# Nanobody swaps against a Fido domain protein

The target is a Fido domain-containing protein from Verrucomicrobiota, possibly just one domain of it. The site is a mostly helical surface where a hydrophobic patch is bordered by glutamates.

Target sequence: MNEPNWITKEECLAFHSMLIAHFGGSDGMRDEGKLDASLNRPKQQLYYEQATLLQLAATYASGIVKSHPFMDGNKRTGLMTCQLFLESNGYLFEASEEEAALQIIALADCRLSDEQLTQWLEANCSKK

Starting nanobody: EVQLVESGGGLVQAGGSLRLSCVASGIDIRYNVMAWYRQPPGNERDWVATIVLRLIEYADSVKGRFTVSRDNAKNTLYLQMNSLEPEDTATYYCWDVRNKIWGQGTLVTVSS

Predicted starting complex, target first:
Amino acid sequence: MNEPNWITKEECLAFHSMLIAHFGGSDGMRDEGKLDASLNRPKQQLYYEQATLLQLAATYASGIVKSHPFMDGNKRTGLMTCQLFLESNGYLFEASEEEAALQIIALADCRLSDEQLTQWLEANCSKK
Amino acid sequence: EVQLVESGGGLVQAGGSLRLSCVASGIDIRYNVMAWYRQPPGNERDWVATIVLRLIEYADSVKGRFTVSRDNAKNTLYLQMNSLEPEDTATYYCWDVRNKIWGQGTLVTVSS
Repeated sequence: MNEPNWITKEECLAFHSMLIAHFGGSDGMRDEGKLDASLNRPKQQLYYEQATLLQLAATYASGIVKSHPFMDGNKRTGLMTCQLFLESNGYLFEASEEEAALQIIALADCRLSDEQLTQWLEANCSKK
Repeated sequence: EVQLVESGGGLVQAGGSLRLSCVASGIDIRYNVMAWYRQPPGNERDWVATIVLRLIEYADSVKGRFTVSRDNAKNTLYLQMNSLEPEDTATYYCWDVRNKIWGQGTLVTVSS
């Protein structure tokens, strides 16, 4: 089977709670429908747009970061979702946490596009 | 297809230590959100710890006494429990968040 290991809502909620406990902020959902949409969009990209795994990972990050499904922790959750997706699907994430955080901040501030994030992932992830 | 098997439980004196194991098959524990829970006799399951990638978080009641680790070669998750207290008596379970699979549990009894 060629279907990637998708990130589930349950996994995303679990590591969101861990990130809030670790880094602080308000736990909780702001808009659950936005989370559902963000987790579904990579599946649509694969089936209808023939997207690469790196493109799908960028879409996970962008969806969560930009749509703000959580009260706090959207940037960290988006990054973790992206990273877990790539590593569970045969990539090694080799950037420092600081470098990755800068990309996510730029994404959130609309200074980085989804395509630019994908290019950054291509340069900073290697296939295992 | 996914199976989790806990082991390592037993009877131990207060102040003692035990290491629990959770052997996984059908998943790669490196890339799954895995957790330890415990169910004290007559009570509901309580969260103990969660691990994903390099991030580990513990319940306040066990922080500093319990440590989670992995052996990737054996696809095994560990819970090292130190400074055990009678309140730690419970059946311990590992949990795979993606597949919503519990193991069968391993009983830990801490006597005073």

Numbering runs sequentially along each chain, not by an antibody scheme. The nanobody's CDR2 covers the patch around target M18 and L84, CDR1 reaches target E87 and S88, and CDR3 meets target E10 and E11. Each variant is compared with the template, the best design so far. However believable, all structures and binding effects here are computed, not measured.

## V52->F

What does an aromatic ring do at this CDR2 position? Predicted affinity falls sharply, and the template stays. Valine rests against target M18 and L84, while phenylalanine also reaches F15 and M80. New hydrogen bonds form elsewhere, but binder Y31 loses target S88 and K128, and binder L53 loses target L84. The ring probably fits only by displacing its neighbours.

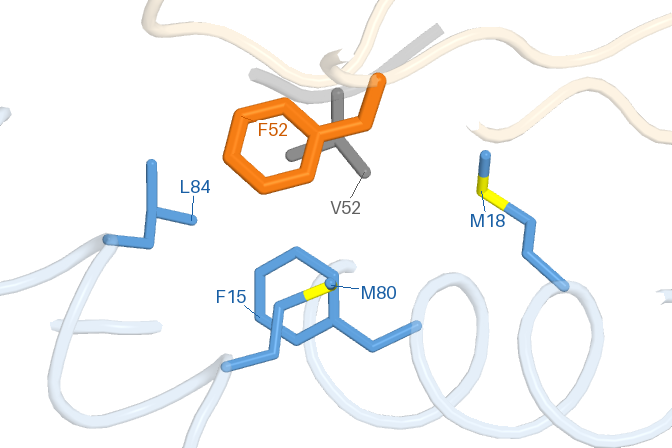
V52->F beside target F15, M18, M80 and L84, with the old side chain gray, the new one orange and target residues blue. Dashes in these pictures mark polar contacts in a single prediction; the description keeps to bonds found in a majority of the models.

## V52->M

How does flexible methionine fare here? Predicted binding is much weaker. It touches the same target residues as phenylalanine, without altering other contacts. Crowding is a plausible cause, though the contacts alone do not show it.

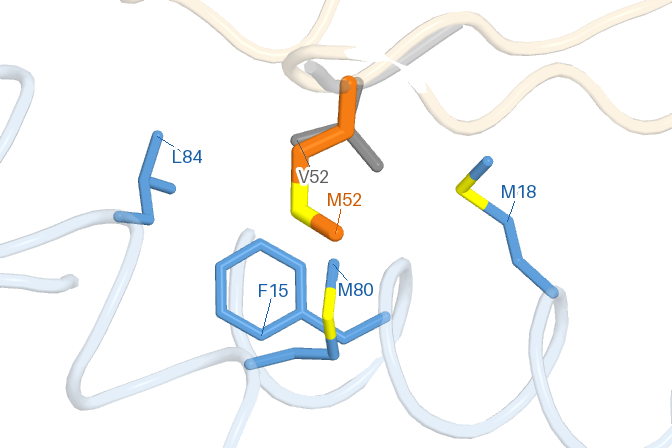
V52->M among target F15, M18, M80 and L84.

## Y31->L

What if this CDR1 tyrosine becomes leucine? Predicted affinity falls. Tyrosine lies against target E87 and S88 and hydrogen-bonds to K128. Leucine touches target L84 and E87 but has no hydroxyl for that bond. A new salt bridge from binder R30 to target E87 apparently cannot compensate, so tyrosine stays.

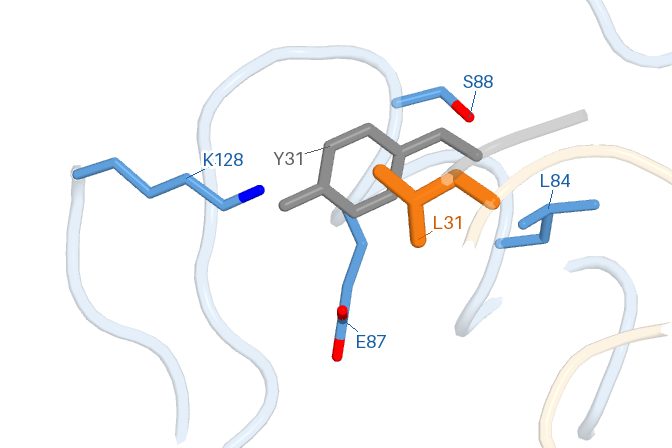
Y31->L with target L84, E87, S88 and K128.

## R98->Y

What follows when this CDR3 arginine becomes tyrosine? Predicted binding is far weaker. Arginine forms a salt bridge with target E11, which neutral tyrosine cannot. The variant has no reliable bound arrangement, so its contacts are unknown.

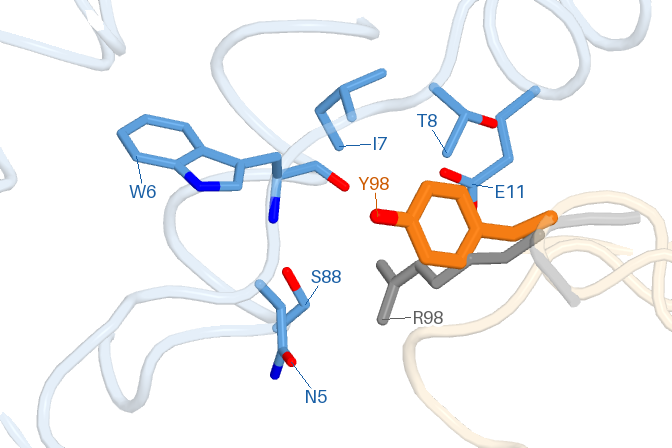
R98->Y overlaid on the template's pose, near target W6, T8, E11 and S88.

## R98->N

And a small polar side chain at the same position? Predicted affinity drops steeply, and again the nanobody cannot be placed with confidence. Asparagine may be too short to replace arginine's hold on target E11.

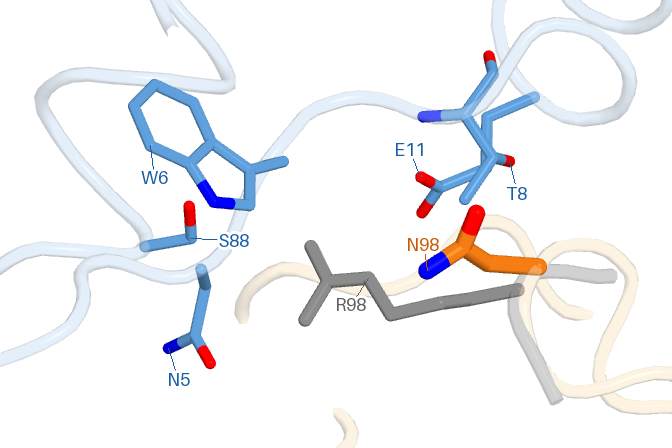
R98->N overlaid on the template's pose, near target W6, T8, E11 and S88.

## L55->Q

What happens when this CDR2 leucine turns polar? Predicted affinity is about unchanged, and the template keeps leucine. Glutamine holds on to target M18 and M80, gives up L19 and H22, and hydrogen-bonds to target E97. Binder V52 also gains target M80. These additions seem to offset the lost packing.

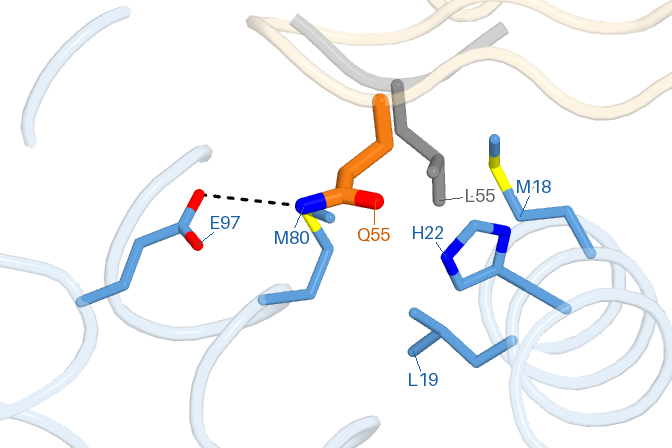
L55->Q with target M18, L19, H22, M80 and E97.

## N32->H

What does histidine do at this CDR1 position? Predicted affinity rises, and this variant becomes the template. Both side chains only graze target E11. Elsewhere, binder R98 and the backbone of binder Y31 gain hydrogen bonds to target S88, while binder E57 loses its bond to target H22. The benefit is probably indirect, through how the loops settle.

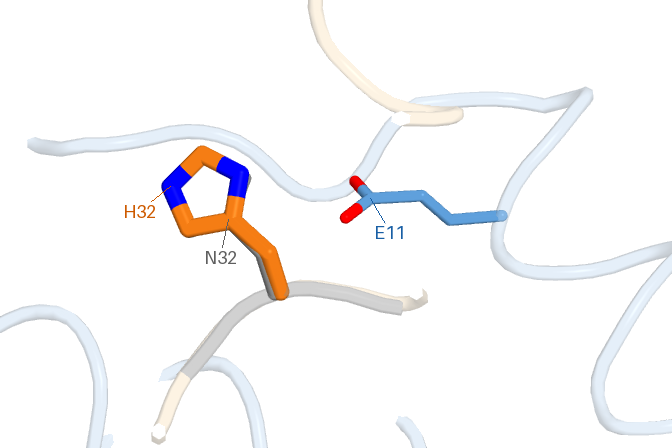
N32->H beside target E11.

## R30->S and E57->D

What comes of shortening side chains in CDR1 and CDR2 together? Predicted binding is stronger, and both swaps join the template. Neither residue at binder position 30 touches the target steadily. At 57, aspartate keeps target M18 but lets go of A21, and binder Y31 loses its backbone bond to target S88. These contacts do not explain the gain, and neither swap can be credited alone.

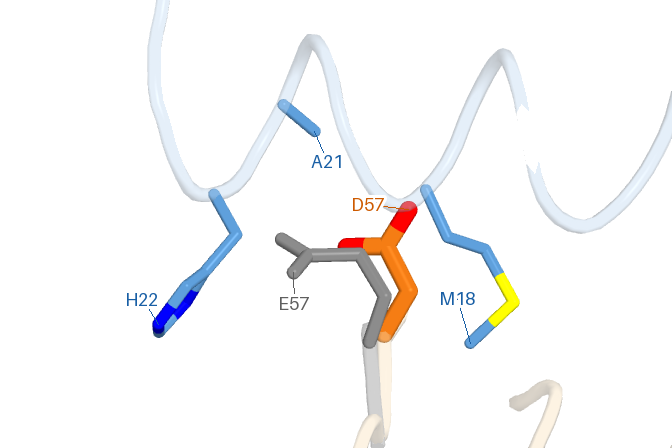
E57->D with target M18, A21 and H22.

## V97->D

How is an acid received at this CDR3 position? Predicted affinity falls a long way. Valine sits against target E10 and E11, whereas aspartate merely brushes E11, probably because like charges repel. Binder V33, D57 and R98 lose contacts too, suggesting that the disturbance spreads.

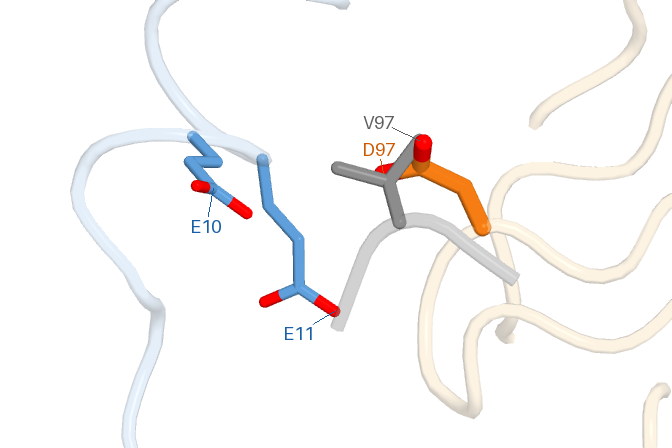
V97->D beside target E10 and E11.

## V52->T

What if this CDR2 valine keeps its shape but gains a hydroxyl? The result is far weaker predicted binding. Threonine retains target M18 but loses L84. Binder L53 picks up target E87, and binder R98 trades its hydrogen bond with target S88 for one with the backbone of target W6. With size nearly constant, the likely cost is a polar group on a greasy patch.

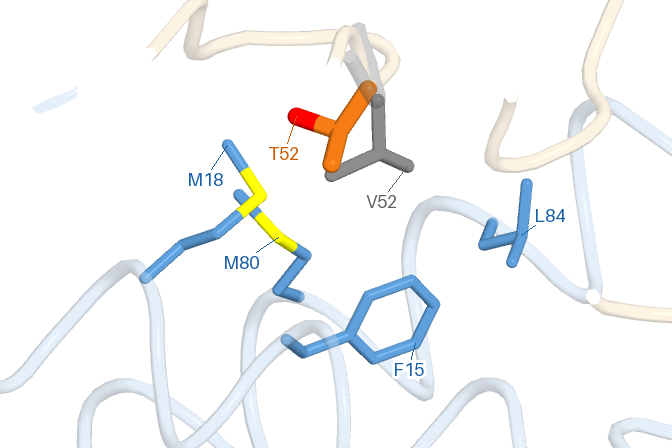
V52->T among target F15, M18, M80 and L84.

## I56->L and R98->N

How does asparagine at 98 behave alongside a conservative CDR2 swap? Predicted affinity plunges. In the template, I56 only skims target M18, while R98 bonds to target E11 and S88. The variant finds no dependable pose. Since R98->N alone does the same to the starting design, it is the likelier cause.

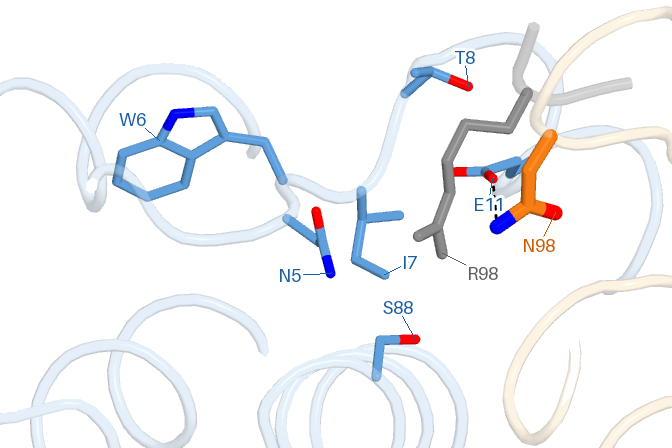
R98->N near target W6, T8, E11 and S88.

## R98->H

What about histidine at this CDR3 position? Predicted binding is stronger, and the swap enters the template. Arginine's salt bridge to target E11 and hydrogen bond to target S88 go. Histidine instead nestles against target T8 and E11 and hydrogen-bonds to E11, as the backbone of binder V33 now does too. Given the results for tyrosine and asparagine, what seems to matter is a donor shaped to meet E11, with or without a salt bridge.

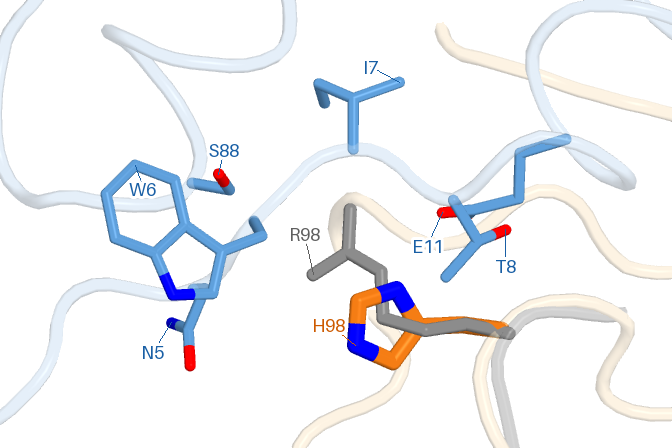
R98->H near target W6, T8, E11 and S88.

## K100->M

What does removing this CDR3 charge do? Predicted affinity holds roughly steady, and lysine stays. Methionine loses the salt bridge to target E10 but still lies against that residue. The bridge apparently adds little, perhaps because water competes for both charges.

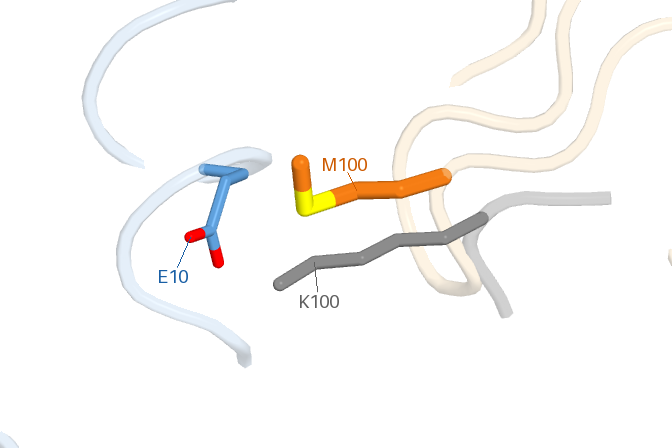
K100->M beside target E10.

## V33->Y and V97->K

What if valines in CDR1 and CDR3 both grow? Predicted binding is much weaker. Both valines sit against target E11 in the template, and the variant has no trustworthy placement. Lysine's charge should suit the nearby acids, so bulk is a reasonable suspect, but the swaps cannot be separated.

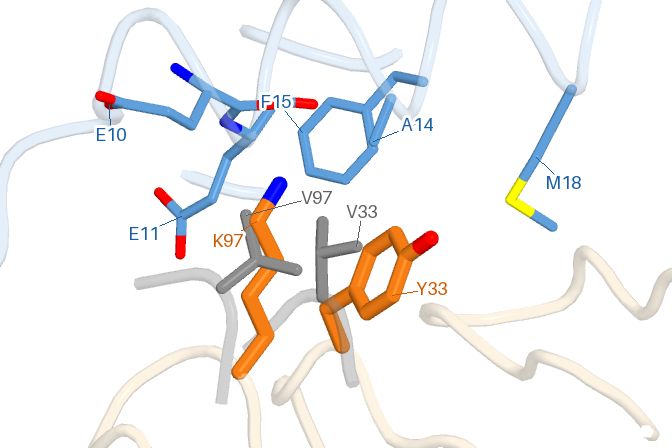
V33->Y and V97->K with target E10, E11, A14, F15 and M18.

## V33->I

What does one extra carbon do at this CDR1 position? Predicted affinity falls heavily. Isoleucine still touches target E11 and adds F15 and L84, but the backbone hydrogen bond to E11 disappears. The larger side chain may hold the backbone away from the target.

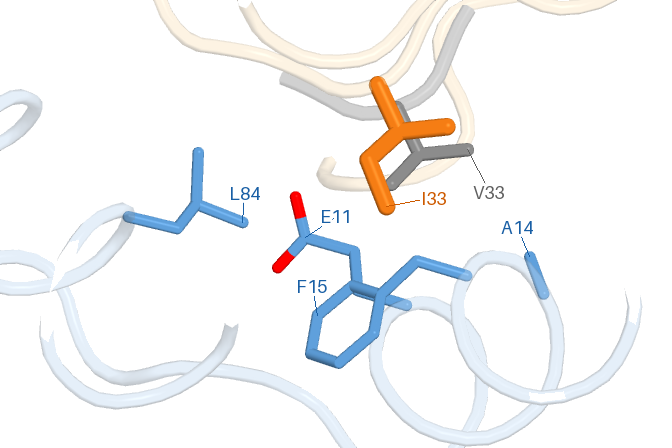
V33->I with target E11, A14, F15 and L84.

## V52->A and V97->S

What if valines in CDR2 and CDR3 both shrink? Predicted binding is weaker, and the template stands. Alanine keeps target M18 but loses L84, and serine keeps target E11 but loses E10. A new salt bridge from binder R54 to target E87 may soften the loss, which could come from either swap.

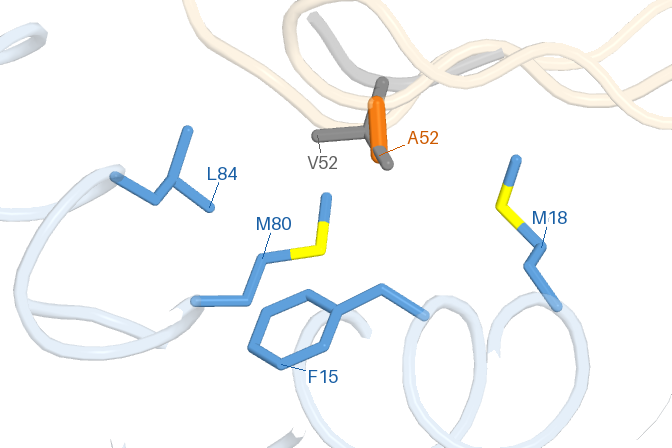
V52->A among target F15, M18, M80 and L84.

## R30->S, N32->H, E57->D and R98->H together

The best design carries these four swaps, and its predicted binding is far stronger than the starting nanobody's, with a confidently modelled interface.

Final nanobody: EVQLVESGGGLVQAGGSLRLSCVASGIDISYHVMAWYRQPPGNERDWVATIVLRLIDYADSVKGRFTVSRDNAKNTLYLQMNSLEPEDTATYYCWDVHNKIWGQGTLVTVSS

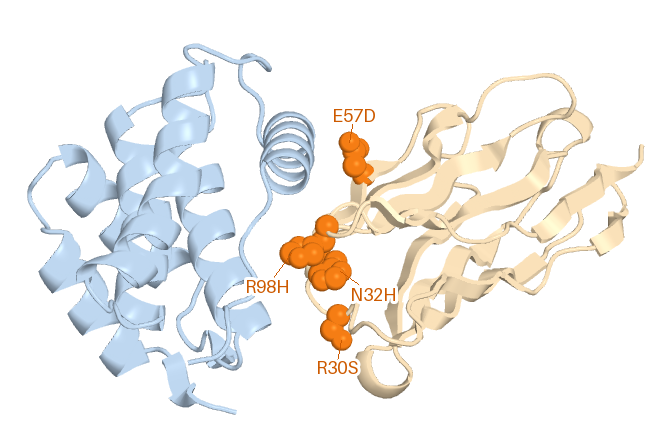
The final complex, with the target pale blue, the binder pale orange and the side chains that differ from the start as orange spheres.

## What this target wants

The predictions favor a close hydrophobic fit over target M18 and L84, supplied by binder T50, V52, L53 and L55. Valine is the best residue tried at 52, whereas 55 tolerates glutamine. Around target E10 and E11, they favor compact valines at binder 33 and 97 and a well-placed hydrogen-bond donor at 98, with histidine ahead of arginine. Binder 100 can do without its charge.

Tyrosine at binder 31 suits the polar surface of target E87, S88 and K128. Histidine at binder 32 and the pairing of S30 with D57 are also favored, despite little direct contact.

The predictions argue against extra bulk at binder 33 or 52, a hydroxyl at 52, an acid at 97, leucine at 31, and tyrosine or asparagine at 98. On this surface, fit appears to matter more than touching additional residues.